# Substitutions in a nanobody directed at an MmcQ-like protein

The nanobody covered a mostly helical surface of an MmcQ-like protein from Burkholderiaceae, where leucines, an alanine and a tryptophan lay among charged, largely acidic residues. All structures and outcomes were computed: a predicted interface score, rather than an experiment, settled each comparison.

Target sequence: MVQKNDVVDDWRAFCLSMPAAIEDMPFGPEVLVYKVAGKVFALLAWQDEPPRMNLKCEPNLALSLRQEYPSVTGGYHMNKKHWNTVQLDGVIDEETIQDWVRASYDLVYLSLPKKIQQQMLSMTYEV

Starting nanobody: DVQLVESGGGLVQPGGSLRLSCAASESIFRFFFIAWYRQGPGEQRELVAVIFSRRNIIYADSVKGRFTISRDNAKNMVYLLMSNLRPEDTAVYYCNRAGSGPWGQGTQVTVSS

Predicted structure:
């Protein structure tokens, strides 16, 4: 049986597995913020029941996900056009949410200045 | 910058099929998701399908059961197989990294009325 703290720790580890990701607490310990090159790609409200994750999403896709998944809503305390909130309640499988974290990271990476993107490419290994 | 080039459009009768292709100029492994969009005359660009992984695919309700999106990372390709086409599927089709631009020229699909 998986406990809440194990679920939260698994999501923290996953977010930190993104290239050059860091964890920060700019709003205090209640929300964990994941950044790449100073830009936020995920927020984890780990004390919520269930825990929630805010992810950046293309606006048309964001609307489609909200229609498809009851556990997905407009970004809580975020720009709802570009951010979704995902309930980590076990209804949506982990692999699907992982894909959405990767998608959020990619959008943020693509928003970086091209010079920074190139510098990160040369630093982030060839796998 | 990675460029995505659409192809495979054409004129087809209602009920017909087409396969659209989206070719990437670089390895597609750096794209965690790729989407097809379409824009009909005088309409807003709308999402058609998104592929994150073989098991994580989203379709617009209007195309579910008729369209199939797939990707071939080795060939740097994403495909949209369109079946049972209807006049309302007439549009310019674009592939993109989930609408993040820049947009290509697209490929015209015309379903004869």
């Amino acid at each position: 049986m998986v406990q809440k703290n194990d679920v939260v720790d698994d999501w923290r580890a996953f977010c930190l597995s993104m290239p050059a990701a860091i964890e920060d607490m700019p709003f205090g310990p209640e929300v964990l913020v994941y950044k790449v090159a100073g830009k936020v790609f995920a927020l984890l409200a780990w004390q919520d029941e269930p825990p929630r994750m805010n992810l950046k999403c293309e606006p048309n896709l964001a609307l489609s996900l909200r229609q498809e998944y009851p556990s997905v809503t407009g970004g809580y305390h975020m720009n709802k056009k570009h951010w979704n909130t995902v309930q980590l309640d076990g209804v949506i499988d982990e692999e699907t949410i992982q894909d959405w974290v990767r998608a959020s990271y990619d959008l943020v990476y693509l928003s970086l200045p091209k010079k920074i993107q190139q510098q990160m490419l040369s630093m982030t290994y060839e796998v | 910058d990675v460029q995505l080039v659409e192809s495979g459009g054409g004129l087809v009768q209602p009920g017909g099929s087409l396969r659209l292709s989206c070719a990437a100029s670089e390895s597609i492994f750096r794209f965690f998701f790729i989407a097809w969009y379409r824009q009909g005359p005088g309409e807003q660009r709308e999402l058609v399908a998104v592929i994150f992984s073989r098991r994580n695919i989203i379709y617009a309700d209007s195309v579910k059961g008729r369209f199939t999106i797939s990707r071939d990372n080795a060939k740097n390709m994403v495909y949209l197989l369109m079946s049972n086409l209807r006049p309302e599927d007439t549009a310019v089709y674009y592939c993109n990294r989930a609408g993040s631009g820049p947009w290509g020229q697209g490929t015209q699909v015309t379903v004869s009325s």

Numbering is sequential along each chain, without an antibody scheme, and residues belong to the binder unless assigned to the target. Each mutant was made from and compared with the parent sequence, the best design at that point.

## 1. Arg30→Gly + Phe32→Ala + Arg54→Ser

In CDR1, Phe32 lay against target Arg102 and Asp106, while Arg30, like Arg54 in CDR2, had no stable partner. Predicted affinity increased greatly, and this mutant became the parent sequence.

Ala32 kept both contacts, reached target Ala103 and hydrogen-bonded through its backbone to target Asp106. Ser54 met target Glu95 and hydrogen-bonded to target Asp99. Ser53 lost its own bond to that aspartate, and Val50 and Phe52 lost some packing. The small alanine may have let CDR1 approach more closely, although no substitution was isolated.

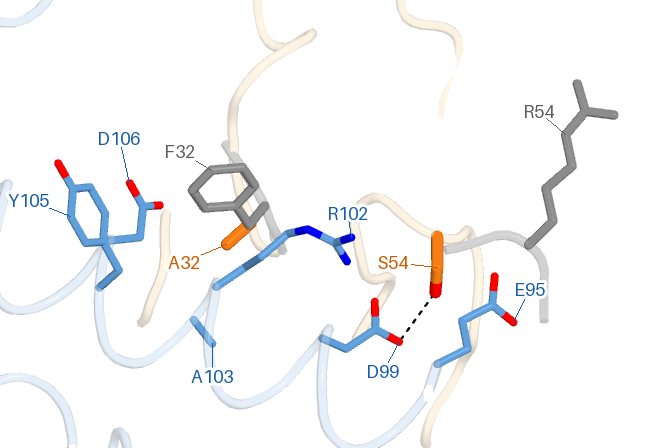
Phe32→Ala and Arg54→Ser near target Glu95, Asp99, Arg102 and Asp106, with old side chains gray, new ones orange and target residues blue. Only one of the repeated predictions is pictured each time, with dashes for its possible hydrogen bonds; a bond that most other predictions lack is treated as absent in the text.

## 2. Phe33→Leu + Val50→Asp + Ser54→His

Phe33 (CDR1) rested on target Leu61 and Ala103, Val50 (CDR2) grazed that leucine, and Ser54 bonded to target Asp99. The substitutions were predicted to weaken binding severely.

No reliable binding geometry emerged. A carboxylate beside a leucine, or an imidazole replacing the small hydroxyl, could have been responsible.

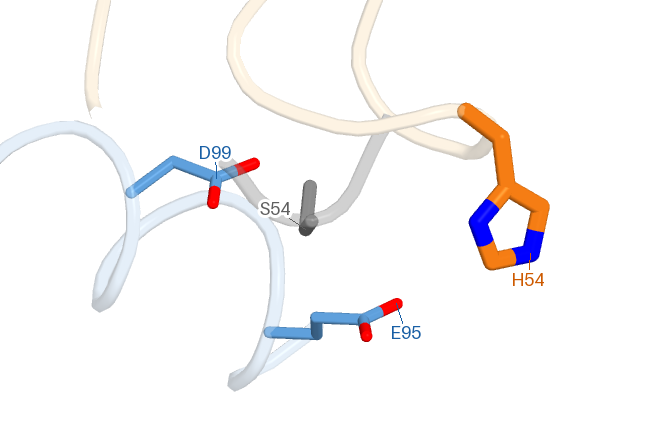
Ser54→His overlaid on the earlier pose, beside target Glu95 and Asp99.

## 3. Ser54→Asp + Arg97→Gly + Gly99→Ser

Ser54 contacted target Glu95 and Asp99. In CDR3, Arg97 formed a salt bridge with target Asp106 and leaned on target Leu110, while Gly99 skimmed target Glu58. This mutant was far inferior by the score.

Its placement was uncertain. Plausibly, Asp54 repelled the neighboring acids while Gly97 gave up a useful charge pair.

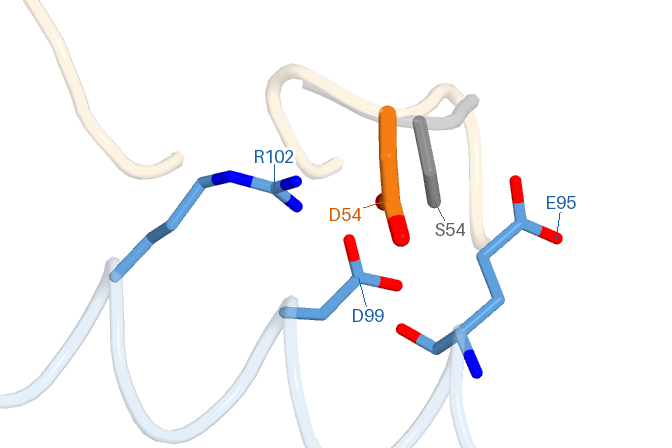
Ser54→Asp overlaid on the earlier pose, near target Glu95, Asp99 and Arg102.

## 4. Phe33→Leu + Gly101→Asp

Phe33 packed against target Leu61 and Ala103, whereas Gly101 (CDR3) made no lasting contact. The pair was predicted to stabilize the complex and was carried forward.

Leu33 touched the same residues only lightly and Asp101 found no partner, so the contacts did not explain the gain. The result suggested that Leu33 was not the main liability in mutant 2.

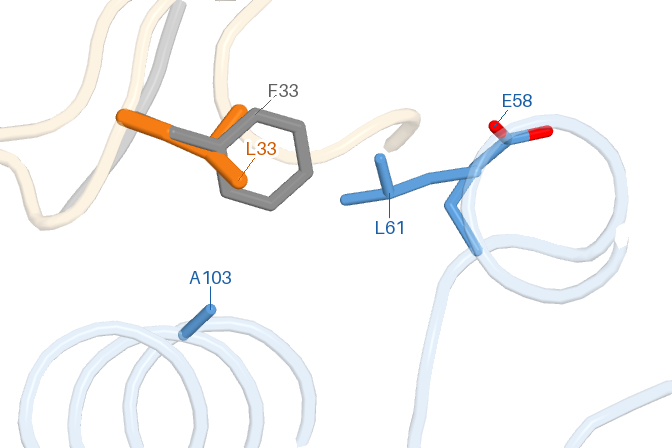
Phe33→Leu beside target Glu58, Leu61 and Ala103.

## 5. Phe52→Val + Ser53→Thr

In CDR2, Phe52 lay against target Asp99 and Trp100, and Ser53 brushed target Asp99 and Arg102. Predicted affinity decreased sharply.

The complex could not be modelled with confidence. Valine was probably too short to replace the ring's packing, though threonine may have contributed.

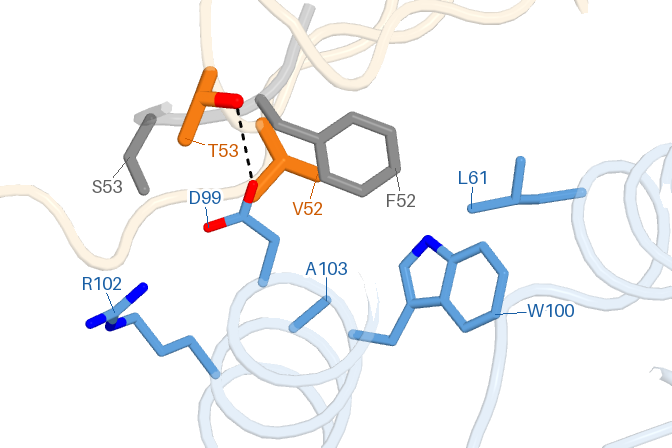
Phe52→Val and Ser53→Thr near target Asp99, Trp100 and Arg102.

## 6. Ala32→Val + Phe52→Glu + Ser53→Thr

Ala32 sat against target Arg102, Ala103 and Asp106, while Phe52 and, marginally, Ser53 met target Asp99. The mutant was expected to be a much weaker binder.

No dependable pose was obtained. Glu52 would have put negative charge beside a target acid, and branched Val32 may have crowded the helix.

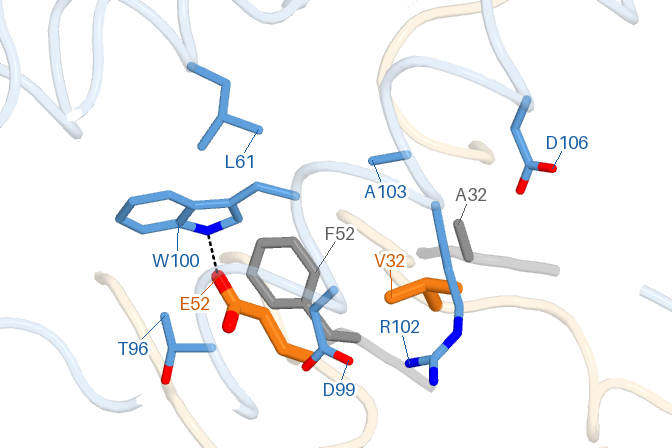
Phe52→Glu and Ala32→Val near target Asp99, Trp100, Ala103 and Asp106.

## 7. Ala32→Pro + Ser54→Thr + Ile58→Val

Ala32 and Ser54 hydrogen-bonded to target Asp106 and Asp99, respectively, and Ile58 (CDR2) touched target Leu65. The combination was predicted to weaken binding.

Thr54 preserved its hydrogen bond, and Val58 shifted to target Leu61. Pro32 retained the packing but lost the backbone bond, a likely cost of proline's missing amide hydrogen.

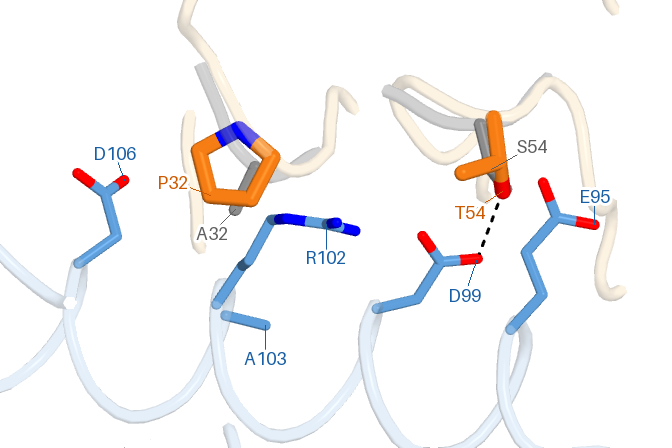
Ala32→Pro and Ser54→Thr near target Glu95, Asp99 and Asp106.

## 8. Phe52→Trp + Ser53→Val

Phe52 rested on target Asp99 and Trp100, with Ser53 just reaching target Asp99 and Arg102. By the score, this mutant was markedly inferior.

Trp52 added contacts with target Leu61 and Ala103, while Val53 stayed peripheral. The extra packing did not account for the decline; an oversized ring or the lost hydroxyl might have.

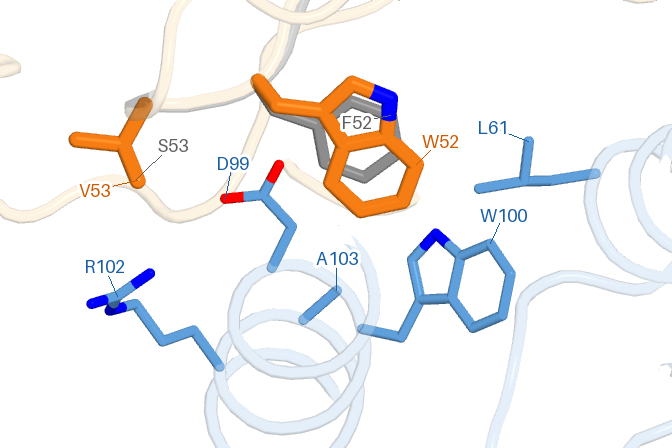
Phe52→Trp and Ser53→Val near target Leu61, Asp99, Trp100 and Arg102.

## 9. Phe52→His + Arg97→Tyr + Gly99→Ala

Phe52 adjoined target Trp100, Arg97 paired with target Asp106, and Gly99 grazed target Glu58. These changes were predicted to destabilize the complex greatly.

The binding mode was unresolved. A more polar ring at position 52 and the loss of charge at 97 were both plausible causes.

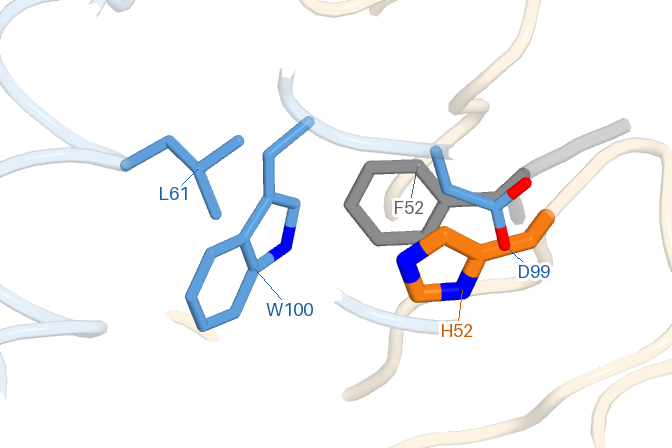
Phe52→His beside target Leu61, Asp99 and Trp100.

## 10. Ile34→Met + Arg55→Gly + Ser100→Thr

Neither Ile34 (CDR1) nor Arg55 (CDR2) had a consistent partner, and Ser100 (CDR3) lightly touched target Leu110. The mutant was expected to be a stronger binder and became the parent sequence.

Thr100 brushed target Leu107 and Leu110, while Met34 and Gly55 remained without stable contacts. So small an interface change left the gain largely unexplained.

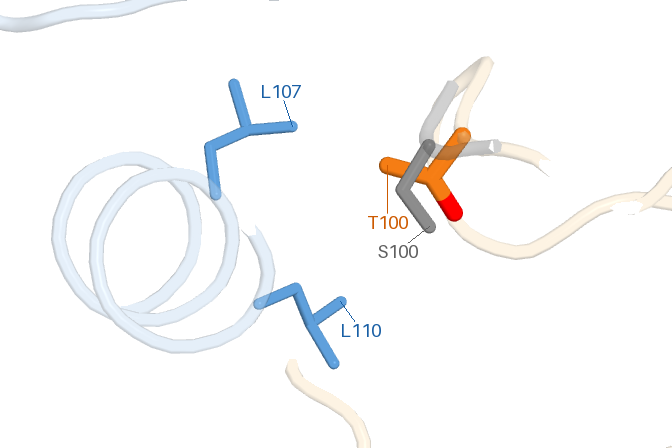
Ser100→Thr beside target Leu107 and Leu110.

## 11. Phe29→Lys + Ala32→Asn + Thr100→Leu

Phe29 (CDR1) made no persistent contact, Ala32 nestled against target Arg102, Ala103 and Asp106, and Thr100 skimmed target Leu107 and Leu110. Predicted affinity decreased.

Lys29 stayed unengaged, and Leu100 packed against both leucines. Asn32 hydrogen-bonded to target Asp106 and the backbone of target Arg102, but lacked alanine's backbone bond and its contact with target Ala103, suggesting a poorer fit.

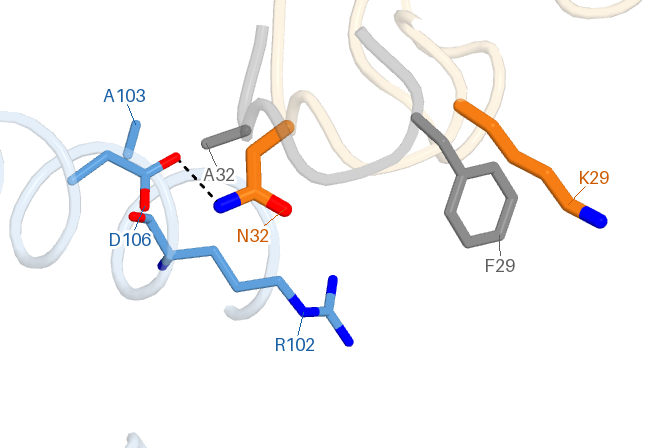
Ala32→Asn and Phe29→Lys with target Arg102, Ala103 and Asp106.

## 12. Ala32→Phe + Ser54→Gly + Asp101→Arg

Ala32 bonded to target Asp106 and Ser54 to target Asp99, while Asp101 had no regular partner. Binding was predicted to weaken substantially.

No trustworthy arrangement was found. Restoring bulk at position 32 and deleting the hydroxyl at 54 probably undid the interactions gained in mutant 1.

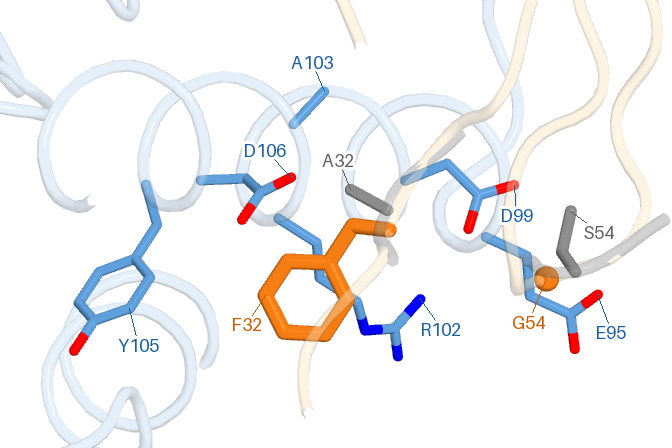
Ala32→Phe and Ser54→Gly near target Glu95, Asp99, Arg102 and Asp106.

## 13. Phe52→Trp + Arg97→Tyr

Phe52 contacted target Asp99 and Trp100, and Arg97 engaged target Asp106 and Leu110. The result was far inferior by the score.

Trp52 again reached target Leu61 and Ala103. Tyr97 kept the leucine contact but lost the salt bridge. Phe31 gained packing against target Asp106 and Leu110, while Ala32 lost its packing against that aspartate. The added aromatic contacts apparently could not replace the charge pair, and tryptophan itself may have been unfavorable.

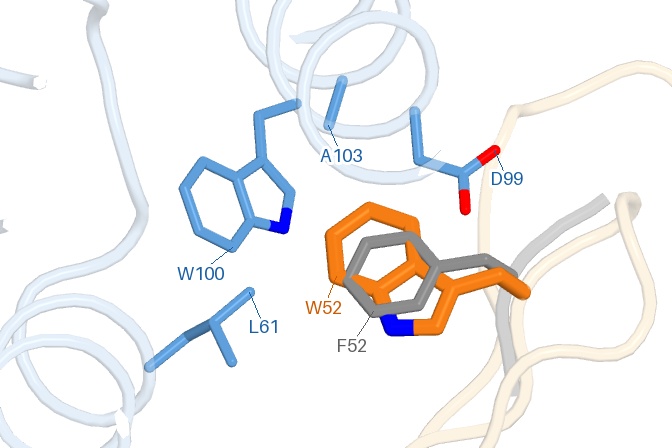
Phe52→Trp beside target Leu61, Asp99, Trp100 and Ala103.

## 14. Phe52→Lys + Asn56→Arg

Phe52 packed against target Asp99 and Trp100, and Asn56 (CDR2) hydrogen-bonded to the same aspartate. Predicted affinity fell steeply.

The nanobody could not be placed reliably. Despite the nearby acids, long cationic side chains seemed poor replacements for a ring and a short hydrogen-bond donor.

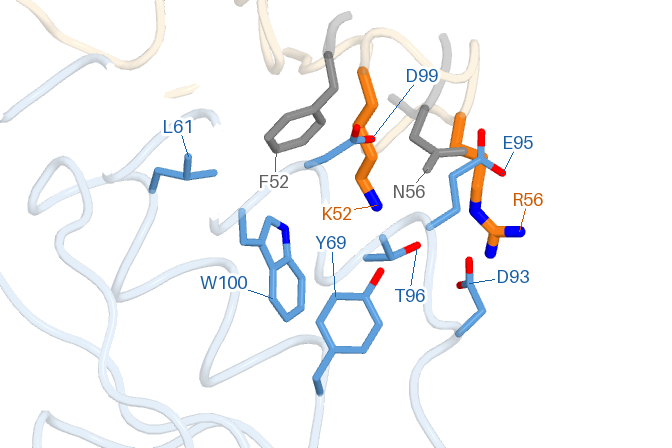
Phe52→Lys and Asn56→Arg near target Glu95, Asp99 and Trp100.

## 15. Ala32→Asn + Ile57→Thr + Thr100→Ala

Ala32 touched target Arg102, Ala103 and Asp106, Ile57 (CDR2) lacked a stable partner, and Thr100 grazed target Leu107 and Leu110. A much weaker binder was predicted.

Asn32 kept the backbone bond and added another hydrogen bond to target Asp106, but lost target Ala103, against which Leu33 now packed. Ile58 met target Leu61, Ala100 met target Leu110, and Thr57 stayed unengaged. These contacts did not explain so large a decline, though asparagine may again have fitted poorly.

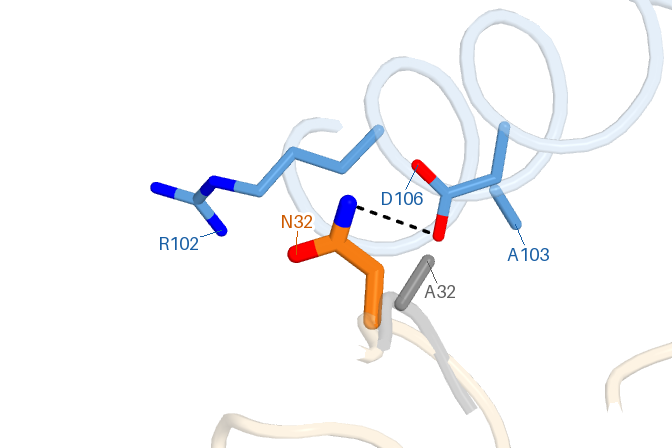
Ala32→Asn beside target Arg102, Ala103 and Asp106.

## 16. Ser53→Arg + Gly99→Glu

Ser53 made glancing contact with target Asp99 and Arg102, as did Gly99 with target Glu58. The pair was predicted to destabilize the complex.

Arg53 lay against target Arg102 and Glu99 approached target Glu58, which lost its packing with Tyr37. Repulsion between like charges probably outweighed a new backbone bond from Ser54 to target Asp99 and new packing of Ile58 against target Leu61 and Leu65.

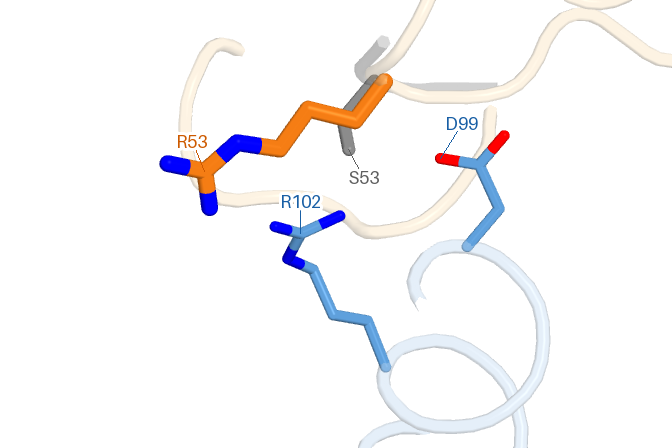
Ser53→Arg beside target Asp99 and Arg102.

## Final design and target preferences

Mutant 10, which also carried the substitutions of mutants 1 and 4, was best overall. It had a confidently modelled interface and far higher predicted affinity than the starting nanobody.

Final sequence: DVQLVESGGGLVQPGGSLRLSCAASESIFGFALMAWYRQGPGEQRELVAVIFSSGNIIYADSVKGRFTISRDNAKNMVYLLMSNLRPEDTAVYYCNRAGTDPWGQGTQVTVSS

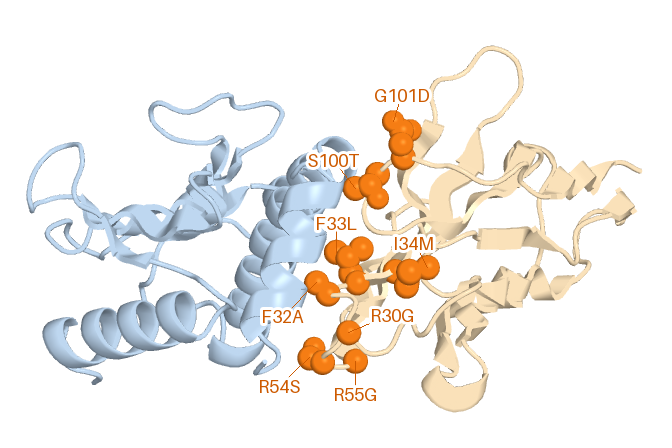
The final complex, with the target pale blue, the binder pale orange and side chains differing from the start as orange spheres.

Because substitutions always came in groups, preferences at single positions remained inferences. The predictions favored a small alanine at position 32, with its backbone bonded to target Asp106, and arginine at 97, paired with the same acid. They also favored phenylalanine at 52 against target Trp100, with short, neutral hydrogen-bond donors, Ser54 and Asn56, at target Asp99. Framework residues that were never varied completed the interface: Tyr37 met target Glu58, Leu47 covered target Asn60 and Leu61, and Asp1 and Lys64 formed salt bridges with target Lys114 and Glu68, respectively.

The predictions disfavored mutants with anything larger than alanine at 32, any tested replacement of Phe52, Ser54 or Arg97, or like charges beside target Glu58, Asp99 or Arg102. Additional contacts alone did not reliably raise predicted affinity.